User: My target is a DUF1904 domain-containing protein: MPVIKIFYSETLDAAVREQNETIQAGLEHMMREVLQADPAKCQVVFSCSTFVTPLPVYVDMQFRANEYRQGAVIETAMDKIVDVVGKALSTGIRIRAFAIDQSTLYARDVD

The starting design is a 73-residue minibinder: PSDAEIRREAYEEAKAAFSRLKPSDGPYGREIAQASPEEKEQRVQKLAQYQYDAVKRRMEREASGGSPPSSAN

A model of the two together, with the target as the first chain:
Amino acid sequence: MPVIKIFYSETLDAAVREQNETIQAGLEHMMREVLQADPAKCQVVFSCSTFVTPLPVYVDMQFRANEYRQGAVIETAMDKIVDVVGKALSTGIRIRAFAIDQSTLYARDVD
Amino acid sequence: PSDAEIRREAYEEAKAAFSRLKPSDGPYGREIAQASPEEKEQRVQKLAQYQYDAVKRRMEREASGGSPPSSAN
Repeated sequence: MPVIKIFYSETLDAAVREQNETIQAGLEHMMREVLQADPAKCQVVFSCSTFVTPLPVYVDMQFRANEYRQGAVIETAMDKIVDVVGKALSTGIRIRAFAIDQSTLYARDVD
Repeated sequence: PSDAEIRREAYEEAKAAFSRLKPSDGPYGREIAQASPEEKEQRVQKLAQYQYDAVKRRMEREASGGSPPSSAN
């Protein structure tokens, strides 16, 4: 964590295939610099869907809550996501950010 | 607001955010807690630039006649 999931309508699939490396690089850089995240724990996931509404892109960002990650930090992260993804795909975006309380987060990485 | 005001507010917000960052907030929290004052200032300036850019882009979107639809939240 953090994780940024980008759900997009299949009509954008060609644009996503062309732009996914640019988007991933911009969002990974943002997660490092804005969220102060460990690069080894950052994830960007692209998911193609038959139909995405009310806008053709839905972005779900989840991150571990702490006192740093609030207010202007979260707003800046969301604005950067909108700029990077919206510019690359020339489309409107619905975005939701979820701050996850550490006590409710259960996680494992299994090789 | 003027460009100078946007930059000043972005810097103050970034400085405040880093003052809340703790060693328990992961590897970067420990790294920053051990950083020199010069290194800390560089990180504050970098975050402030992100915040400044975000404000400017929001203003450009509003001037171009659109925001994403609001959620019910």

How does it sit on the target?

Advisor: All structures and binding outcomes here are computed predictions, not measurements. The binder's third helix, from K46 to R61, lies across target helices bearing H29, E33, V34, T76, D79, K80 and D83. Binder A17, F18, L21 and L47 gather around Y68 in a target loop, whose backbone accepts hydrogen bonds from binder R20. On the binder's second helix, P27 and Y28 meet another target loop, from Q36 to P39.

User: Tell me whether A to S at position 17 makes binding better or worse.

Advisor: Neither; predicted binding is about equal. Serine rests against target Y68 as alanine does, so a small hydroxyl seems to fit without adding anything. The starting design stays.

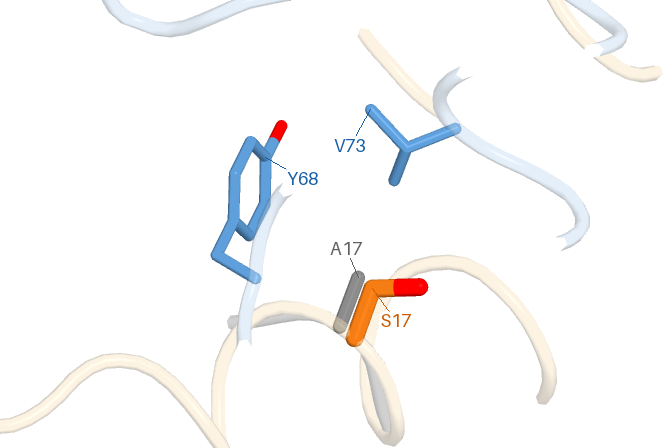
A to S at position 17, with the old side chain gray, the new one orange and target Y68 and V73 blue. The close-ups each come from a single predicted structure, whose polar contacts are dashed; only those that persist from model to model count as bonds in the text.

User: Would the variant with E to W at position 13 be a stronger or weaker candidate?

Advisor: Weaker, by prediction, so E13 stays. This first-helix glutamate touches target A72. Tryptophan may be too bulky there, but the variant cannot be placed reliably, which leaves the cause uncertain.

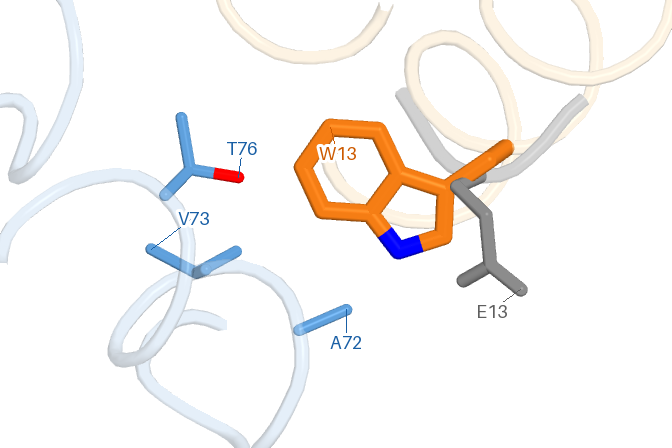
E to W at position 13, with target A72, V73 and T76.

User: Does Y to E at position 50 disrupt association with the target?

Advisor: No, predicted association improves greatly. On the third helix, tyrosine hydrogen-bonds to target H29 and lies against M30, E33, V34 and K80. Glutamate keeps the hydrogen bond, still touches V34 and K80, and adds a salt bridge to K80. Pairing with that positive lysine plausibly outweighs the lost ring contacts and the loss of binder R57's bridge to target D83. This becomes the best design so far.

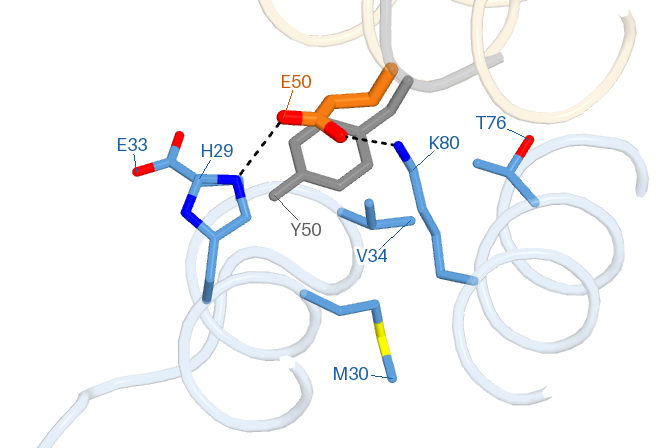
Y to E at position 50, with target H29, M30, E33, V34, T76 and K80.

User: Is binding better or worse with S to A at position 64?

Advisor: Neither; it is modelled as about equal. This spot late in the third helix has no lasting target contact with either residue. Elsewhere, binder R61 gains a salt bridge to target D79 and binder K46 eases away from target E33. S64 stays.

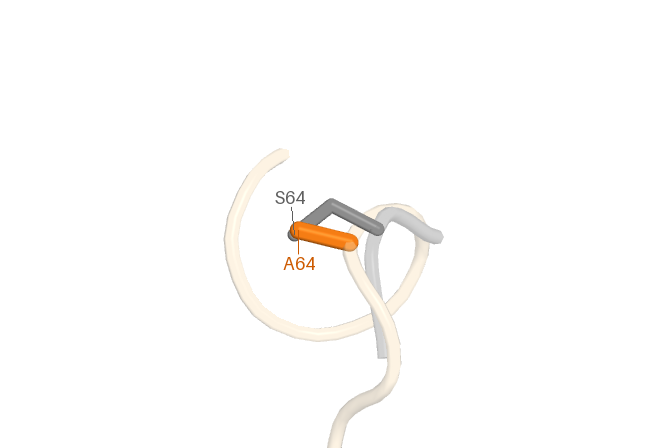
S to A at position 64, with no target residue near enough to draw.

User: Would R to D at position 20 make a stronger or weaker candidate?

Advisor: Far weaker, the prediction says. Arginine reaches from the first helix to hydrogen-bond with the backbone of target E67, and touches E67 and Q70. The aspartate variant has no dependable placement. Its short, negative side chain cannot donate that bond and may be repelled by E67. R20 stays.

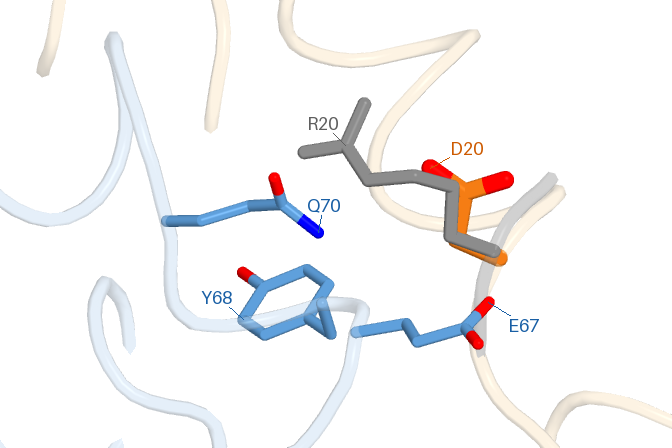
R to D at position 20, laid onto the earlier design's pose, with target E67, Y68 and Q70.

User: Do F to L at position 18 and S to K at position 67 together disrupt association?

Advisor: No, computed association is essentially unaffected. Leucine covers target Q36 and Y68 as phenylalanine does, while binder position 67, in a loop, holds no target contact either way. Binder R57 and R61 gain salt bridges and P27 meets target D38, but binder R20 and L47 lose touch with target Q70 and V34, respectively. Neither edit is kept.

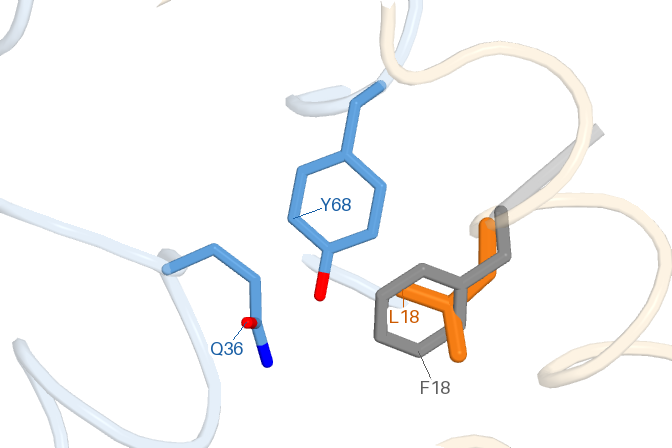
F to L at position 18, with target Q36 and Y68.

User: Tell me whether Q to I at position 51 leaves binding better or worse.

Advisor: Better, as predicted. Both residues sit against target T76 from the third helix, and the only contact change is that binder K46 stops pressing on target E33. Nonpolar isoleucine may suit threonine's methyl group better than a polar amide does, though the contacts alone don't show this. I51 is carried forward.

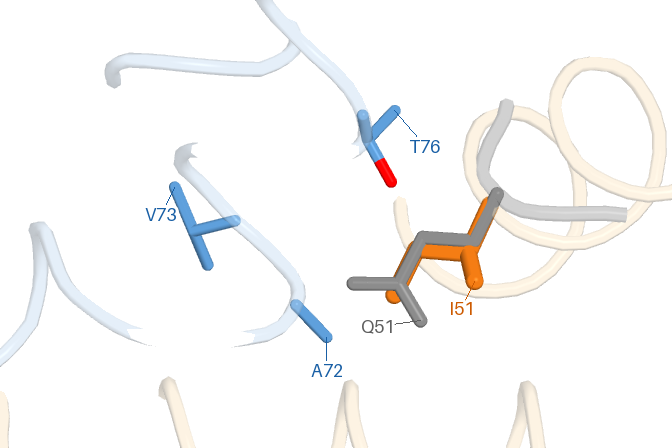
Q to I at position 51, with target A72, V73 and T76.

User: Would the variant with A to V at position 17 be stronger or weaker?

Advisor: Much weaker in predicted binding. Valine still touches target Y68, but its neighbours rearrange: binder F18 loses Y68, while binder R20 and D25 shift onto it from target Q70 and N66. Since serine is tolerated, the likely trouble is branched bulk in a tight space, perhaps along with valine's poorer fit to helices. A17 stays.

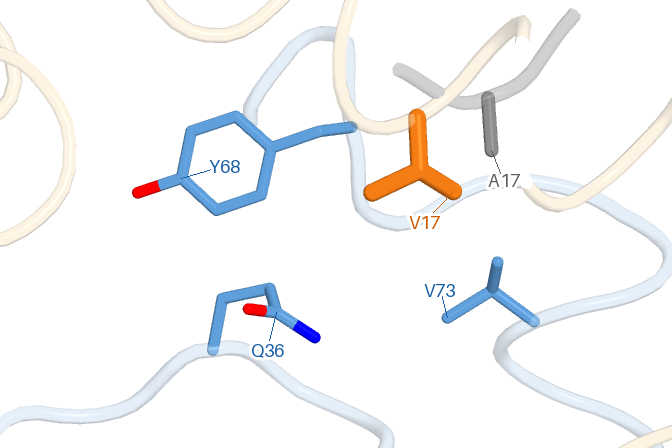
A to V at position 17, with target Q36, Y68 and V73.

User: Does P to Y at position 27 disrupt association?

Advisor: No, it is expected to be about the same. Proline, on the second helix, touches target D38, and tyrosine reaches target P39 as well. The wider contact brings no evident benefit, so P27 stays.

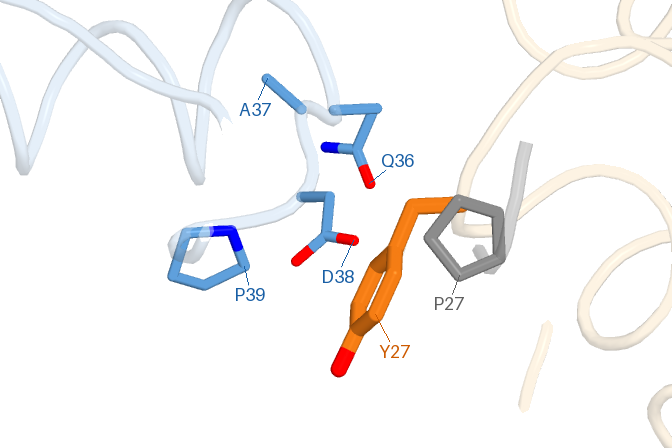
P to Y at position 27, with target Q36, A37, D38 and P39.

User: Does Y to L at position 28 bind better or worse than the best design so far?

Advisor: Better, in the model. Tyrosine lies against target Q36 and A37, whereas leucine touches Q36 and joins the cluster around target Y68. Binder R20 gains a hydrogen bond to the Y68 backbone and binder R43 gains one to Q36, while binder D25 leaves target N66. Removing the large ring may let the surfaces settle together. L28 is carried forward.

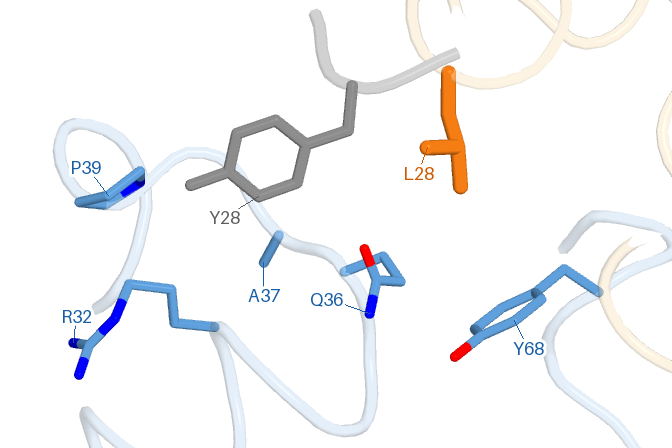
Y to L at position 28, with target R32, Q36, A37, P39 and Y68.

User: Would E to F at position 50 give a stronger or weaker candidate?

Advisor: Weaker, by prediction. Phenylalanine touches target H29, E33 and V34, but gives up glutamate's hydrogen bond to H29 and salt bridge to target K80. Tyrosine makes that hydrogen bond and also trails glutamate, which points to the charge as the advantage. E50 stays.

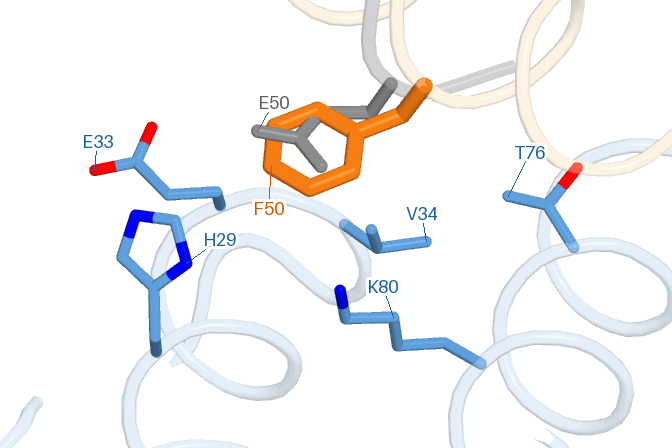
E to F at position 50, with target H29, E33, V34, T76 and K80.

User: Does N to D at position 73 disrupt association?

Advisor: No, predicted association barely changes. This is the binder's last residue, and neither version stays in touch with the target, so the new charge has no obvious partner. N73 stays.

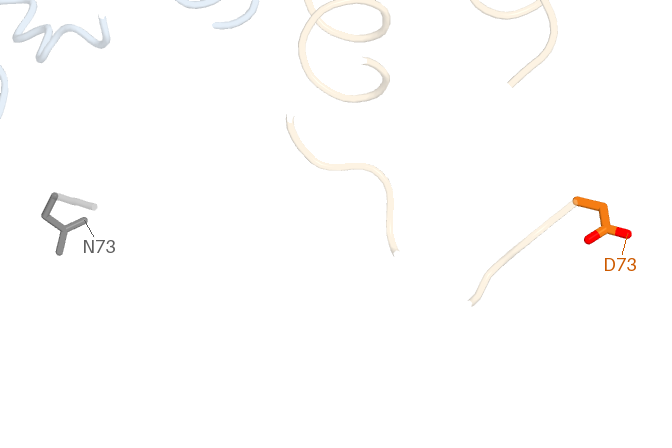
N to D at position 73, with the old binder laid onto the new pose and no target residue near enough to draw.

User: Tell me whether L to T at position 28 makes binding better or worse.

Advisor: Neither; computed binding is about level. Threonine keeps target Q36 but loses Y68, and the hydrogen bonds that came with leucine disappear. Meanwhile binder D25 and P27 pick up target N66 and D38. Leucine's edge over tyrosine may therefore owe more to smaller size than to those particular bonds. L28 stays.

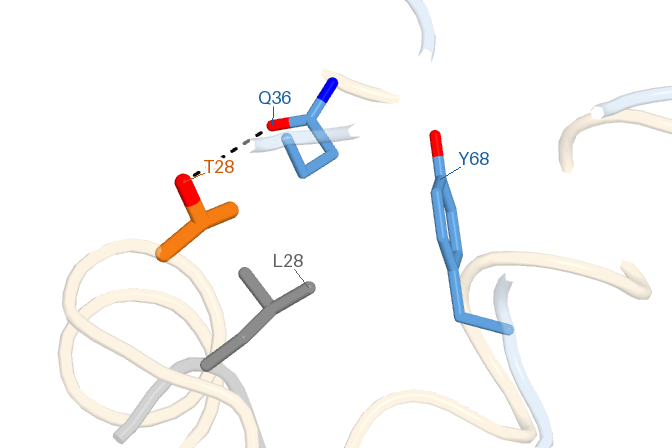
L to T at position 28, with target Q36 and Y68.

User: Would the variant with R to E at position 57 be stronger or weaker?

Advisor: Neither; it is predicted to be equivalent. On the third helix, arginine pairs with target D83 but sits near the positive target K87. Glutamate pairs with K87 but sits near the negative D83. Each charge gets both attraction and repulsion, which probably explains the tie. R57 stays.

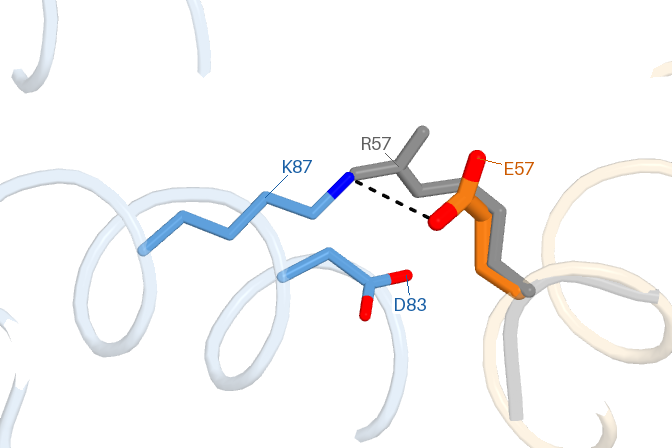
R to E at position 57, with target D83 and K87.

User: Does Q to N at position 34 disrupt association?

Advisor: No, modelled association is about the same. The edit shortens a second-helix side chain that makes no persistent target contact before or after. Binder Q34 stays.

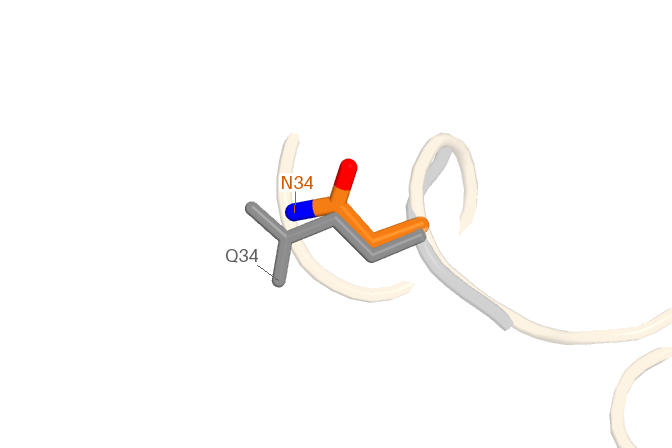
Q to N at position 34, with no target residue near enough to draw.

User: Is binding better or worse with L to M at position 28 plus I to F at position 32?

Advisor: Better, the prediction says. Methionine keeps target Q36 and lets go of Y68, while position 32, also on the second helix, has no regular target contact with either residue. Binder K22 gains a salt bridge to target E67, binder D25 and P27 meet target N66 and D38, and binder R20 loses its bond to the Y68 backbone. The helix may settle differently, but neither edit can be credited alone. Both are carried forward.

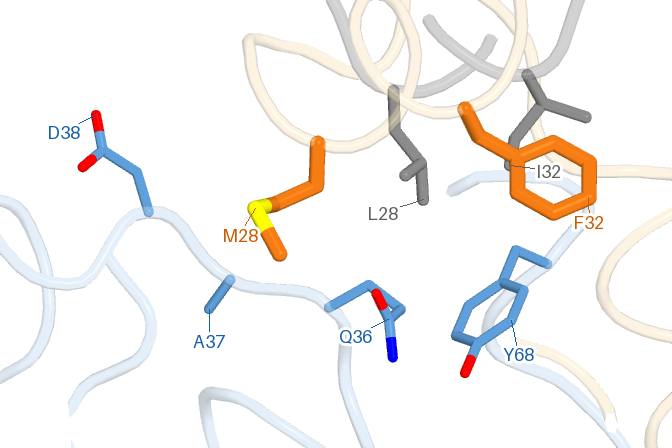
L to M at position 28 and I to F at position 32, with target Q36, A37, D38 and Y68.

User: Would R to L at position 20 make a stronger or weaker candidate?

Advisor: Neither; predicted binding is equivalent. Leucine still leans on target E67, but loses the backbone hydrogen bond and target Q70, while binder R58 settles against target D79. That bond seems dispensable here, so aspartate's large penalty in the earlier design more likely reflects its charge or short, polar shape. R20 stays.

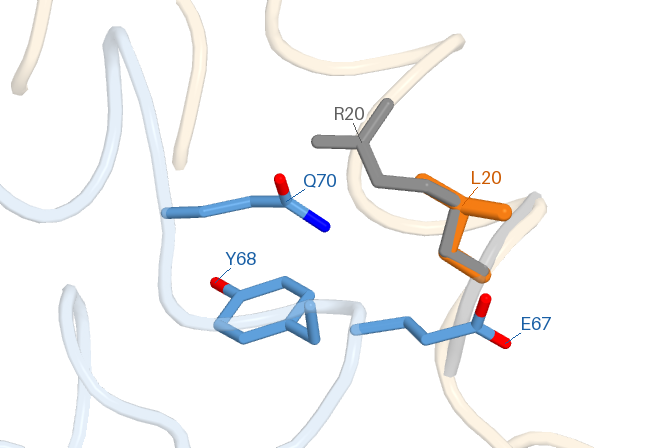
R to L at position 20, with target E67, Y68 and Q70.

User: Does L to M at position 21 disrupt association?

Advisor: No, it is predicted to be unaffected. From its binder loop, methionine keeps leucine's contact with target Y68 and adds Q36. Binder E50 gains a backbone hydrogen bond with target K80, but binder K22 loses its bridge to target E67 and binder P27 leaves target D38. These shifts may cancel, and L21 stays.

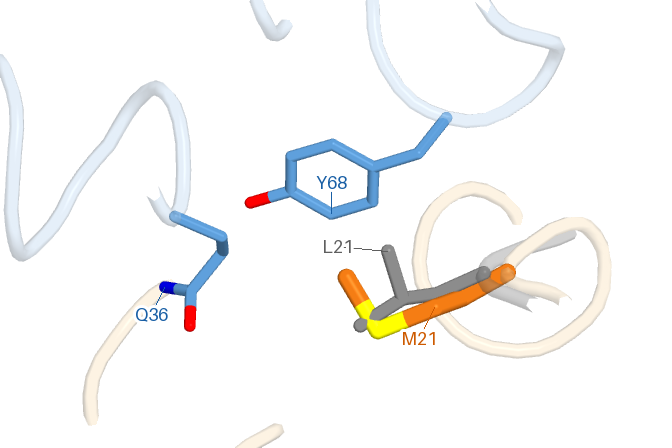
L to M at position 21, with target Q36 and Y68.

User: Which design is best overall, and what does this target want from a binder?

Advisor: The best carries M28, F32, E50 and I51, and is predicted to bind far better than the start, with a confidently modelled interface: PSDAEIRREAYEEAKAAFSRLKPSDGPMGREFAQASPEEKEQRVQKLAQEIYDAVKRRMEREASGGSPPSSAN

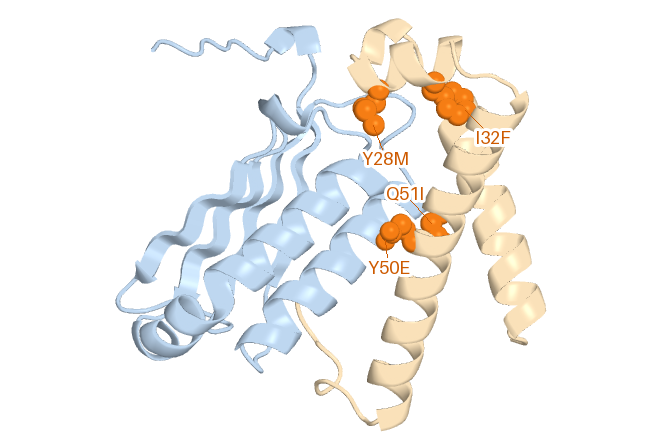
The whole final complex, with the target pale blue, the binder pale orange and side chains that differ from the start as orange spheres.

Along the binder's third helix, the predictions favor glutamate over an aromatic ring at position 50, facing target H29 and K80, and nonpolar isoleucine at 51 against target T76. Binder K46, R58 and R61 supply positive charges for target E33, D79 and D83, though no variant tests them. Position 57 takes either charge.

Around target Y68, the predictions favor a small residue at binder position 17, surrounded by nonpolar side chains at 18, 21 and 47. Position 20 accepts arginine or leucine beside target E67. At position 28, against target Q36, leucine is favored over tyrosine and threonine does about as well as leucine, while methionine is supported only together with F32.

The predictions argue against valine at 17 and aspartate at 20 most strongly, and also against tryptophan at 13. Mild edits away from the interface, at binder positions 34, 64 and 73, make little predicted difference.